A binder for this site on a DUF302 domain-containing protein from unclassified Actinomycetota faces a problem of mixed chemistry. Nonpolar side chains on the target's strands favor burial, but they lie among polar and charged groups that give up water cheaply only when offered another partner. The binder here is a nanobody. Structures and outcomes alike are computed, so binding is predicted and never measured.

Target sequence: MRMGELSVILDQPLEKAEASVRHALKEQGFGVLTEIDVAQVFKDKLDVTRRPLKILGACNPVMANEAISRDIDVALVLPCNVVLDAVSDTQTVVSIADPMTIMPGADLSDLVDQAKKRLAAVVETLAKPGPTVEPGLVD

Starting nanobody: QVQLVESGGGLVQAEGSLRLSCLVSGDIPSNYVLGWYRQAPGKQREFVARIIYGRIIDYADSVRGRFTISKDNSKKTLYLQMGSLQPEDTAVYYCRLDYYGAYWGQGTQVTVSS

The two are predicted to dock like this:
Amino acid sequence: MRMGELSVILDQPLEKAEASVRHALKEQGFGVLTEIDVAQVFKDKLDVTRRPLKILGACNPVMANEAISRDIDVALVLPCNVVLDAVSDTQTVVSIADPMTIMPGADLSDLVDQAKKRLAAVVETLAKPGPTVEPGLVD
Amino acid sequence: QVQLVESGGGLVQAEGSLRLSCLVSGDIPSNYVLGWYRQAPGKQREFVARIIYGRIIDYADSVRGRFTISKDNSKKTLYLQMGSLQPEDTAVYYCRLDYYGAYWGQGTQVTVSS
């Protein structure tokens, strides 16, 4: 695991990288609840062209429900952001918010540890070479 | 305009060391991927090592523990310190920048004799 961040680089353009990320998240029990196409937003609002950048809001609903029940302020930092930055048309950097950094309470440490283990597994899955991931159902 | 100029290649005996340099011309913010790739004769160009956003380091399994990537921001230079070199490390080594596009240097030859 790389120090400081849950990050991986995919030798894929944004669209393929996103499909891989959504699949890996789903296998670890995370659904994608929100998404922001940042490049499109900036084009629409500022008429600025930038490289593709997308933010996905990932949520494991069982863990999120428990965390919010313990502390309503957890809702200020959920869902977990997953950032896809297509630094070129052949490489996308994927960065996932570290639960230990965003929820630094001792009363949440068991949930934070579980979430980090699952998100680390997402990163490990994405780091492995494998077949092309299709959008939708795994099977 | 971004230009990448590699240097430091040469002939070295097995188990030897070399340090490659890549001078990056131009001012680039920290949101880049900068790294080394290599291509042996008759083989596809393969990833060696890279620095993501100037802080996250990634190595190919074949070089992990033997090679060290680093960057000196004041000199605008990316380095690859190669140790425990073997004949299979013989290749042309390329510097690559990913920042709104992929940019390659001209390459520098590394030859490891047995």

Numbering runs sequentially along each chain, without an antibody scheme. At the start, the nanobody's Val33, Arg50 and Ile52 cover the target's Ile9, Val87 and Val93 between them, while its CDR3 loop meets target Arg50, Arg51 and the stretch from Val87 to Gln91. All mutations are in the nanobody, and each mutant is compared with the parent, the best design so far.

## Mutant 1: Gly54Asp/Ile56Leu

Gly54Asp/Ile56Leu is flagged for a predicted gain in affinity. In CDR2, Ile56 only grazes target Arg2 and Ser7, whereas Leu56 rests against target Gly4. The binder's Tyr53 and Arg55 also gain packing with target Val87 and Met3, respectively. Position 54 makes no lasting contact before or after, so leucine's different branching is the likelier cause, though it is not tested alone. This mutant becomes the parent.

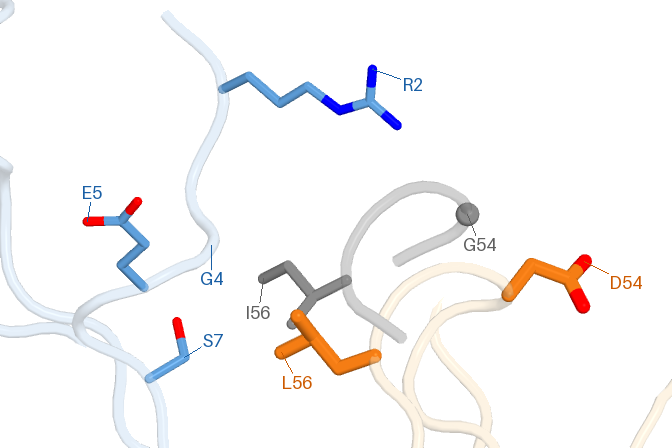
Ile56Leu and Gly54Asp near target Arg2, Gly4, Glu5 and Ser7, with old side chains gray, new ones orange and target residues blue. Dashes in these pictures mark polar contacts in a single prediction; the text follows the consensus of the predictions, so the two can differ.

## Mutant 2: Ile52Val/Ala102Glu

Once Ile52Val/Ala102Glu is introduced, the modeled interaction strengthens. Val52 keeps isoleucine's contacts with target Ile9 and Val93 despite being smaller. In CDR3, Ala102 merely brushes target Ser88, but the longer Glu102 accepts a hydrogen bond from target Thr90. The binder's Leu56 also settles against target Val8. Either mutation could contribute, and both are carried forward.

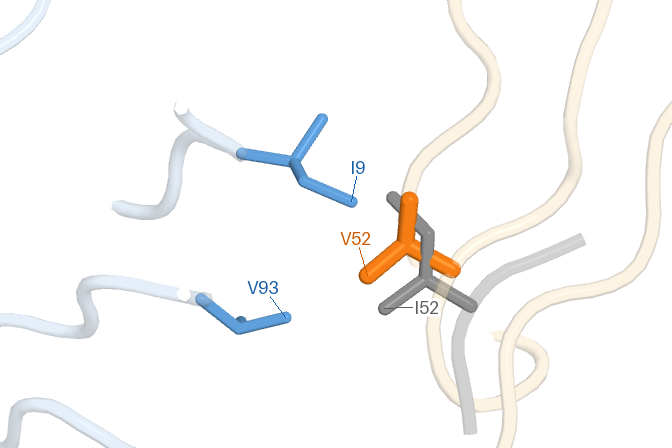
Ile52Val beside target Ile9 and Val93.

## Mutant 3: Leu56Asp/Tyr100Asn

When Leu56Asp/Tyr100Asn is modeled, the complex is about as stable as before. Asp56 trades packing against target Val8 for a salt bridge with target Arg2. Asn100 replaces the ring's contact with target Arg50 and Arg51 by a hydrogen bond to Arg51, and keeps the backbone bond to target Val87. The binder's Tyr53 and Arg55 lose some contacts. New polar interactions seem to offset the lost packing, and the parent stays.

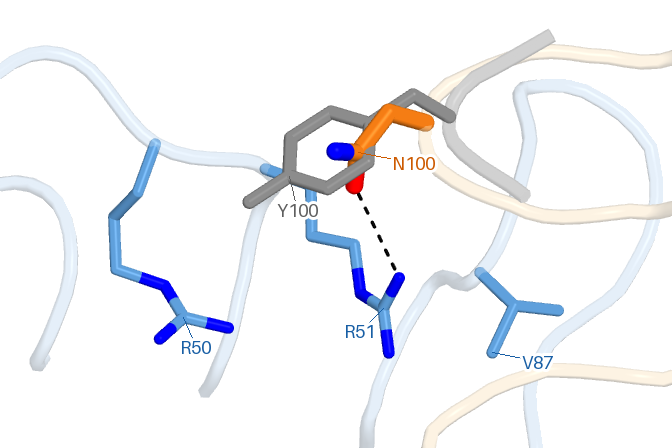
Tyr100Asn beside target Arg50, Arg51 and Val87.

## Mutant 4: Arg50His/Val52Ile/Tyr53Leu

Arg50His/Val52Ile/Tyr53Leu is flagged for a large predicted loss of affinity, with no reliable binding geometry. In the parent, binder Arg50 lies against target Ile9 and forms a salt bridge with Asp11, while Tyr53 hydrogen-bonds to target Arg51 and Asp85. Histidine is shorter than arginine and mostly neutral, and leucine has no hydroxyl. These changes are more suspect than Ile52, which the starting design accommodates.

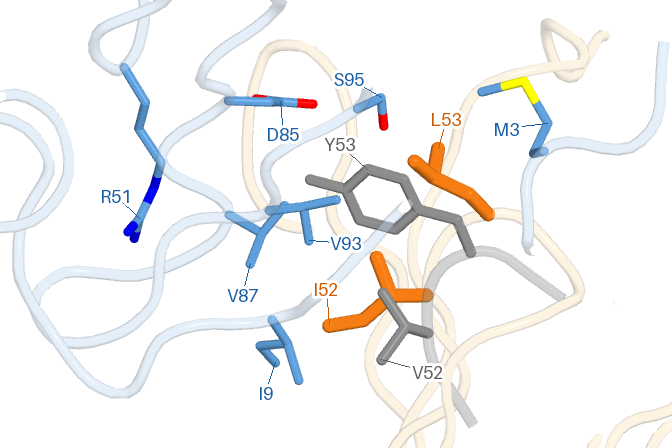
Tyr53Leu and Val52Ile near target Ile9, Arg51, Asp85, Val87 and Val93.

## Mutant 5: Pro29Gly/Val52Ala/Gly101Ser

With Pro29Gly/Val52Ala/Gly101Ser in place, predicted binding strengthens. Position 29 in CDR1 stays clear of the target, and position 101 remains marginal. Ala52 keeps target Ile9 but gives up Val93, and the binder's Val33 and Tyr53 shed some contacts too. In exchange, binder Arg50 hydrogen-bonds to the backbone of target Ile9, and Leu56 reaches target Ser7. A smaller residue at 52 may let CDR2 sit closer to that strand, although no mutation is isolated. All three enter the parent.

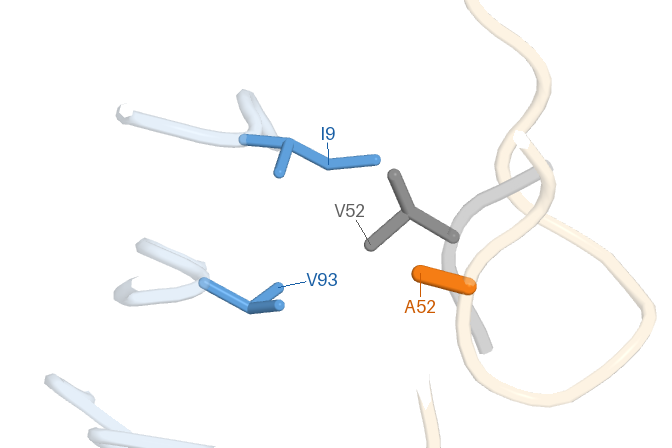
Val52Ala beside target Ile9 and Val93.

## Mutant 6: Tyr100Trp/Glu102Asp

Modeling Tyr100Trp/Glu102Asp greatly destabilizes the complex and leaves its arrangement uncertain. The parent's Tyr100 lies against target Arg50 and Arg51 while its backbone pairs with Val87. Tryptophan can also stack with arginine, but may be too bulky here. Asp102 is a methylene shorter than glutamate and may fall short of target Thr90.

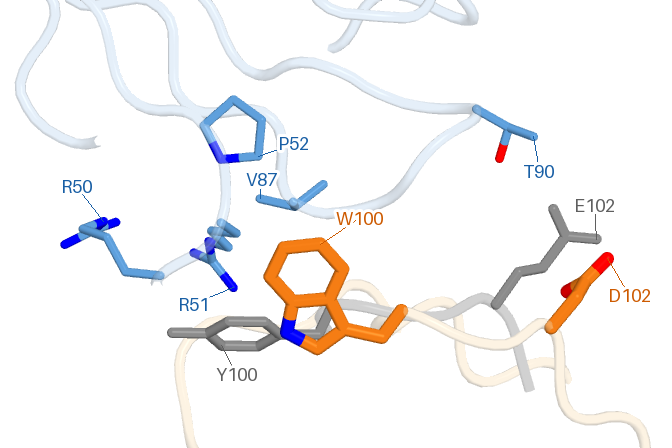
Tyr100Trp and Glu102Asp near target Arg50, Arg51, Val87 and Thr90.

## Mutant 7: Tyr53Asp/Tyr99Phe

Tyr53Asp/Tyr99Phe is flagged for a steep fall in predicted affinity. Tyr53 donates a hydrogen bond to target Asp85 and covers Val93, whereas Asp53 holds no lasting contact and could be repelled by Asp85. Binder Val33 regains target Ile9, but Ala52 loses it, and the framework's Tyr37 loses its hydrogen bond to target Gln91. Position 99 remains peripheral with either ring, which points to position 53 as the likelier cause.

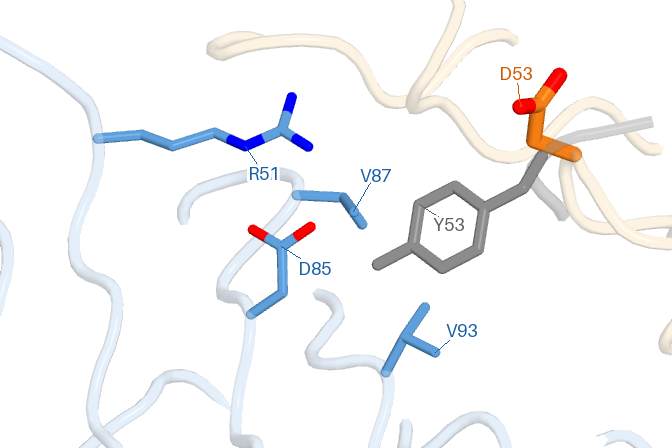
Tyr53Asp near target Arg51, Asp85, Val87 and Val93.

## Mutant 8: Gly29Pro/Tyr100Asp/Glu102Asp

Once Gly29Pro/Tyr100Asp/Glu102Asp is introduced, the computed interaction weakens sharply. Position 29 again makes no lasting contact. Asp100 only skims target Arg51 despite their opposite charges and loses the backbone bond to Val87, while Asp102 lets go of target Thr90. The nanobody shifts, forming new hydrogen bonds to target Gln91 and Arg51 but breaking those from its Tyr37 and Arg96. Complementary charge alone appears insufficient to hold CDR3 in place.

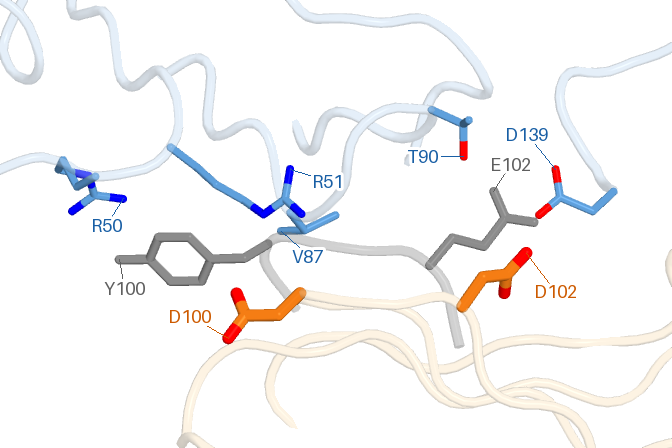
Tyr100Asp and Glu102Asp near target Arg50, Arg51, Val87 and Thr90.

## Mutant 9: Asn31Trp/Asp98Ser

When Asn31Trp/Asp98Ser is modeled, the complex is strongly destabilized. Trp31 keeps asparagine's hydrogen bond to target Arg51, which uses the binder's backbone. Asp98 fits against target Ser88 and Gln91 and hydrogen-bonds to Ser88, whereas the smaller Ser98 bonds to Gln91 instead. Binder Glu102 picks up Ser88, but Tyr37 loses Gln91. This rearranged network may be a poorer fit, though the added bulk at 31 could also matter.

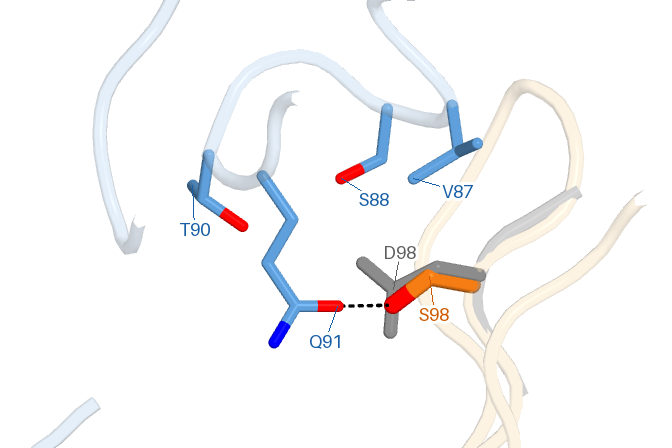
Asp98Ser near target Val87, Ser88, Thr90 and Gln91.

## Mutant 10: Arg50His/Tyr100Lys

Arg50His/Tyr100Lys is flagged for a large predicted affinity loss, and the model finds no convincing placement. Histidine is unlikely to reproduce the long arginine's combined hold on target Ile9, its backbone and Asp11. Lys100 would bring a positive charge toward target Arg50 and Arg51, where the parent has a neutral ring. Either change could suffice.

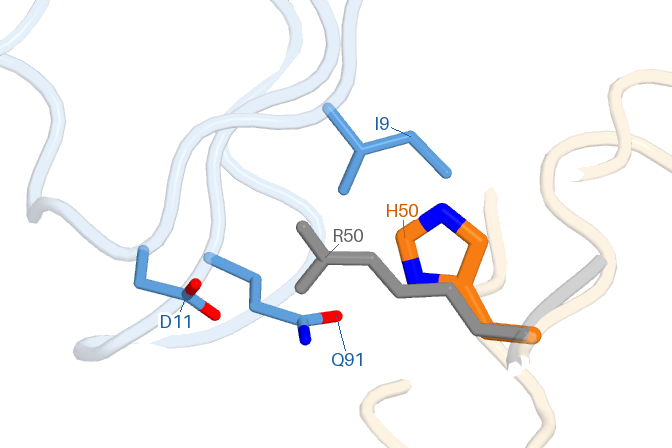
Arg50His near target Ile9, Asp11 and Gln91, with the mutant laid onto the parent's pose.

## Mutant 11: Ala52Ile/Tyr100Asp/Glu102Asp

With Ala52Ile/Tyr100Asp/Glu102Asp, the predicted interaction becomes far weaker and has no dependable geometry. Ile52 restores bulk beside target Ile9, as in the starting design. The two aspartates repeat those of mutant 8, where the backbone bond to target Val87 and the bond to Thr90 are lost. That shared pair is the simplest explanation.

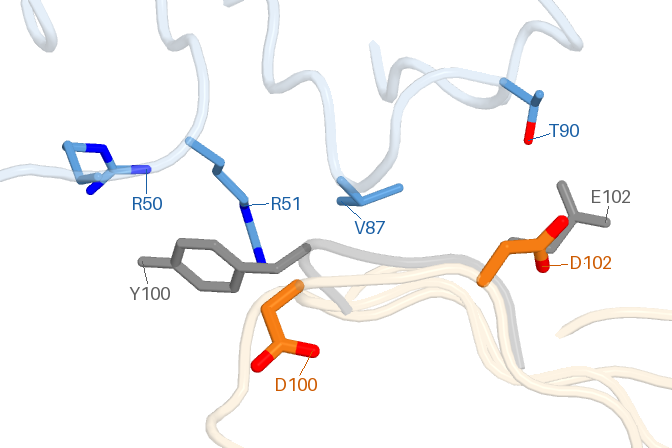
Tyr100Asp and Glu102Asp near target Arg50, Arg51, Val87 and Thr90, with the mutant laid onto the parent's pose.

## Mutant 12: Ala52Tyr/Glu102Met

Modeling Ala52Tyr/Glu102Met severely destabilizes the complex, leaving the nanobody's position unresolved. The space beside target Ile9 has accepted isoleucine, valine and alanine, but an aromatic ring may overfill it. Methionine is a poor substitute for a carboxylate as partner to target Thr90. Because earlier designs manage with alanine at 102, crowding at 52 seems the larger problem.

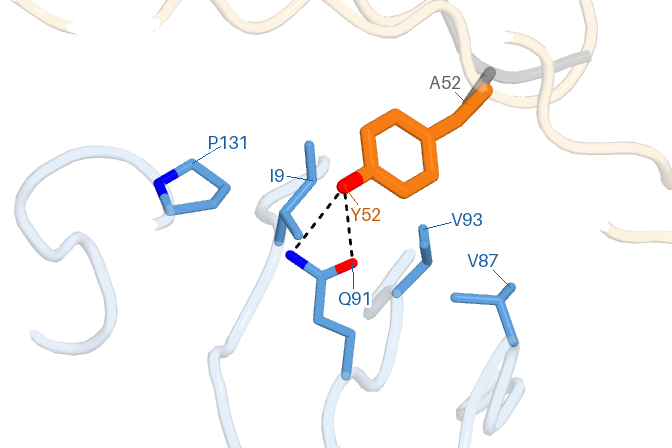
Ala52Tyr near target Ile9, Val87, Gln91 and Val93.

## Mutant 13: Asn31Lys/Asp98Met/Tyr100Thr

Asn31Lys/Asp98Met/Tyr100Thr is flagged for a major drop in predicted affinity, with no trustworthy structure. Lys31 adds positive charge near target Arg51, Met98 removes the carboxylate that bonds to target Ser88, and Thr100 offers the target's arginines much less surface than tyrosine does. Their separate costs cannot be resolved.

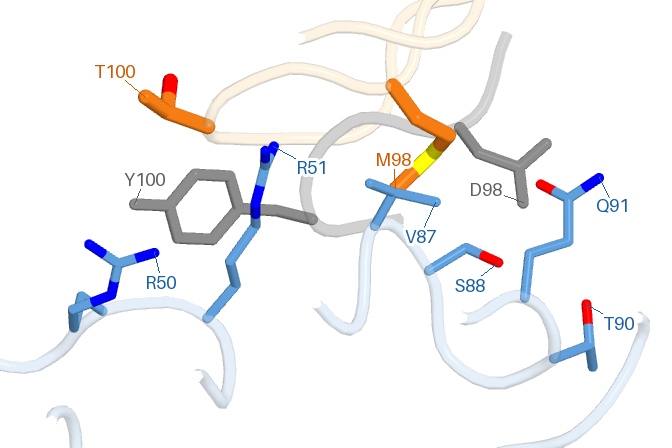
Asp98Met and Tyr100Thr near target Arg50, Arg51, Val87, Ser88 and Gln91.

## Mutant 14: Asp98Thr/Glu102His

Once Asp98Thr/Glu102His is introduced, modeled binding weakens greatly. Thr98 leans against target Val87 and abandons Ser88 and Gln91. His102 keeps a hydrogen bond to target Thr90 and adds Ser88. Binder Arg96 leaves Thr90 for a salt bridge with target Glu134, Trp104 meets target Leu137, and Tyr37 loses target Gln91. The new contacts apparently do not repay disruption of the network around position 98.

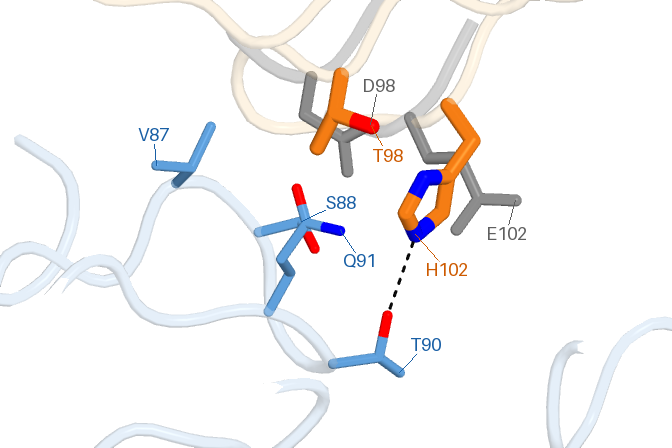
Asp98Thr and Glu102His near target Val87, Ser88, Thr90 and Gln91.

## Mutant 15: Val33Pro/Arg96Tyr/Glu102Asp

When Val33Pro/Arg96Tyr/Glu102Asp is modeled, the complex is far less stable and cannot be placed with confidence. In the parent, Val33 covers target Val87, and Arg96 and Glu102 both hydrogen-bond to target Thr90. Proline may distort the backbone at the end of CDR1, while the other mutations replace both of the threonine's partners at once.

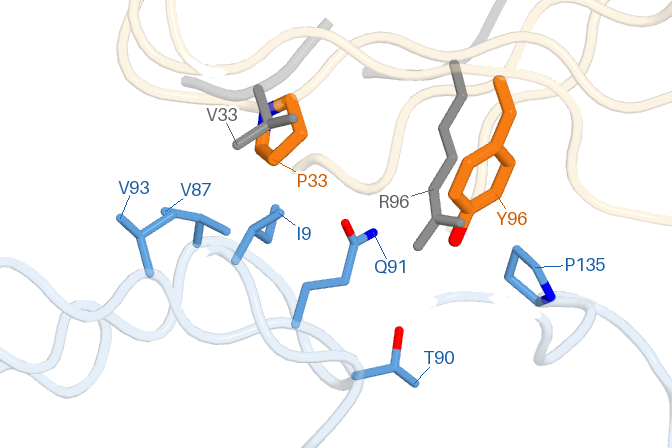
Val33Pro and Arg96Tyr near target Ile9, Val87, Thr90 and Gln91.

## Mutant 16: Asp98Ser/Tyr99Thr

Asp98Ser/Tyr99Thr is flagged for a predicted loss of affinity. Ser98 again trades the hydrogen bond to target Ser88 for one to Gln91, and binder Tyr37 again loses Gln91. However, Ser98 now touches target Val87, and Thr99 pairs its backbone with that residue, which Tyr99 only brushed. Binder Arg55 also bonds to the backbone of target Met3. These additions may explain why the penalty is milder than in mutant 9.

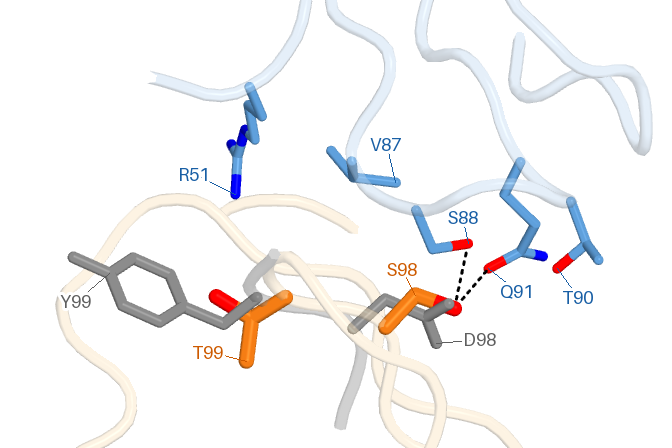
Asp98Ser and Tyr99Thr near target Arg51, Val87, Ser88 and Gln91.

## Mutant 17: Val33Ile/Leu56Ser

With Val33Ile/Leu56Ser in place, the predicted interaction is much weaker and its geometry uncertain. The parent's Leu56 lies across target Met3, Ser7, Val8 and Ile9. Serine offers neither that nonpolar surface nor the charge with which Asp56 engaged target Arg2 in mutant 3. The extra carbon of Ile33 may also crowd target Val87.

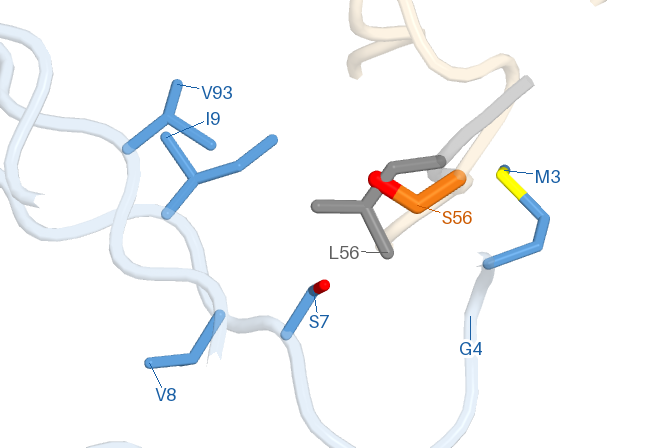
Leu56Ser near target Met3, Ser7, Val8 and Ile9, with the mutant laid onto the parent's pose.

## Mutant 18: Val33His/Glu102Ile

Modeling Val33His/Glu102Ile heavily destabilizes the complex and yields no credible arrangement. His33 would put a larger, polar ring where valine meets target Val87, and the side chain of Ile102 cannot hydrogen-bond to target Thr90. Every replacement of Val33 accompanies a large predicted loss, suggesting a tight fit, although none is tested alone.

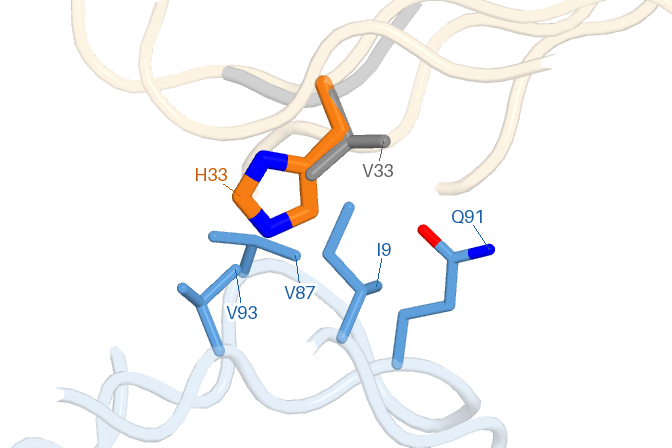
Val33His near target Ile9, Val87, Gln91 and Val93, with the mutant laid onto the parent's pose.

## What the target asks of a binder

The best design is mutant 5, which carries Pro29Gly/Ile52Ala/Gly54Asp/Ile56Leu/Gly101Ser/Ala102Glu relative to the start. It is predicted to bind far better than the starting nanobody, and its interface is modeled with confidence.

Final nanobody: QVQLVESGGGLVQAEGSLRLSCLVSGDIGSNYVLGWYRQAPGKQREFVARIAYDRLIDYADSVRGRFTISKDNSKKTLYLQMGSLQPEDTAVYYCRLDYYSEYWGQGTQVTVSS

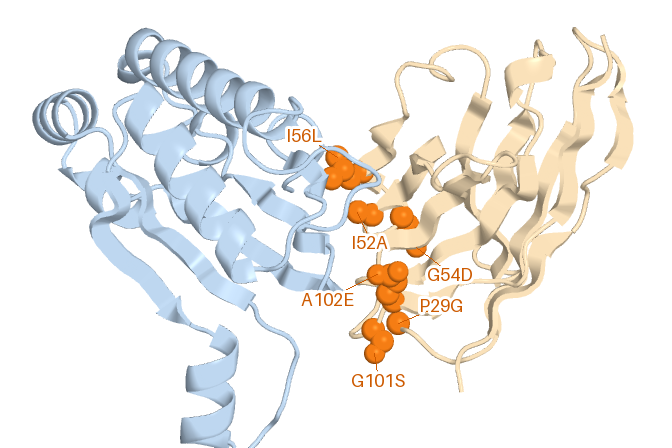
The final complex, with the target pale blue, the binder pale orange and side chains that differ from the start as orange spheres.

Over the target's nonpolar strands, the predictions favor compact aliphatic side chains: valine at binder position 33 against Val87, alanine at 52 against Ile9, and leucine at 56 across Met3 and Ser7 to Ile9. At the margins they favor residues that both pack and make polar bonds, with binder Arg50 reaching target Ile9 and Asp11, and binder Tyr53 reaching target Val93 and Asp85.

In CDR3, they favor Asp98 against target Ser88 and Gln91, supported by the framework's Tyr37, with Arg96 and Glu102 bonding to target Thr90. Position 100 should keep its backbone paired with target Val87 and engage target Arg51, as tyrosine does and as asparagine does alongside Asp56.

The predictions disfavor rings at 33 or 52, shortening binder Arg50 or Glu102, replacing Asp98, an acid facing target Asp85, and a charge of either sign at 100. Because every mutant combines changes, these preferences for individual positions remain inferences.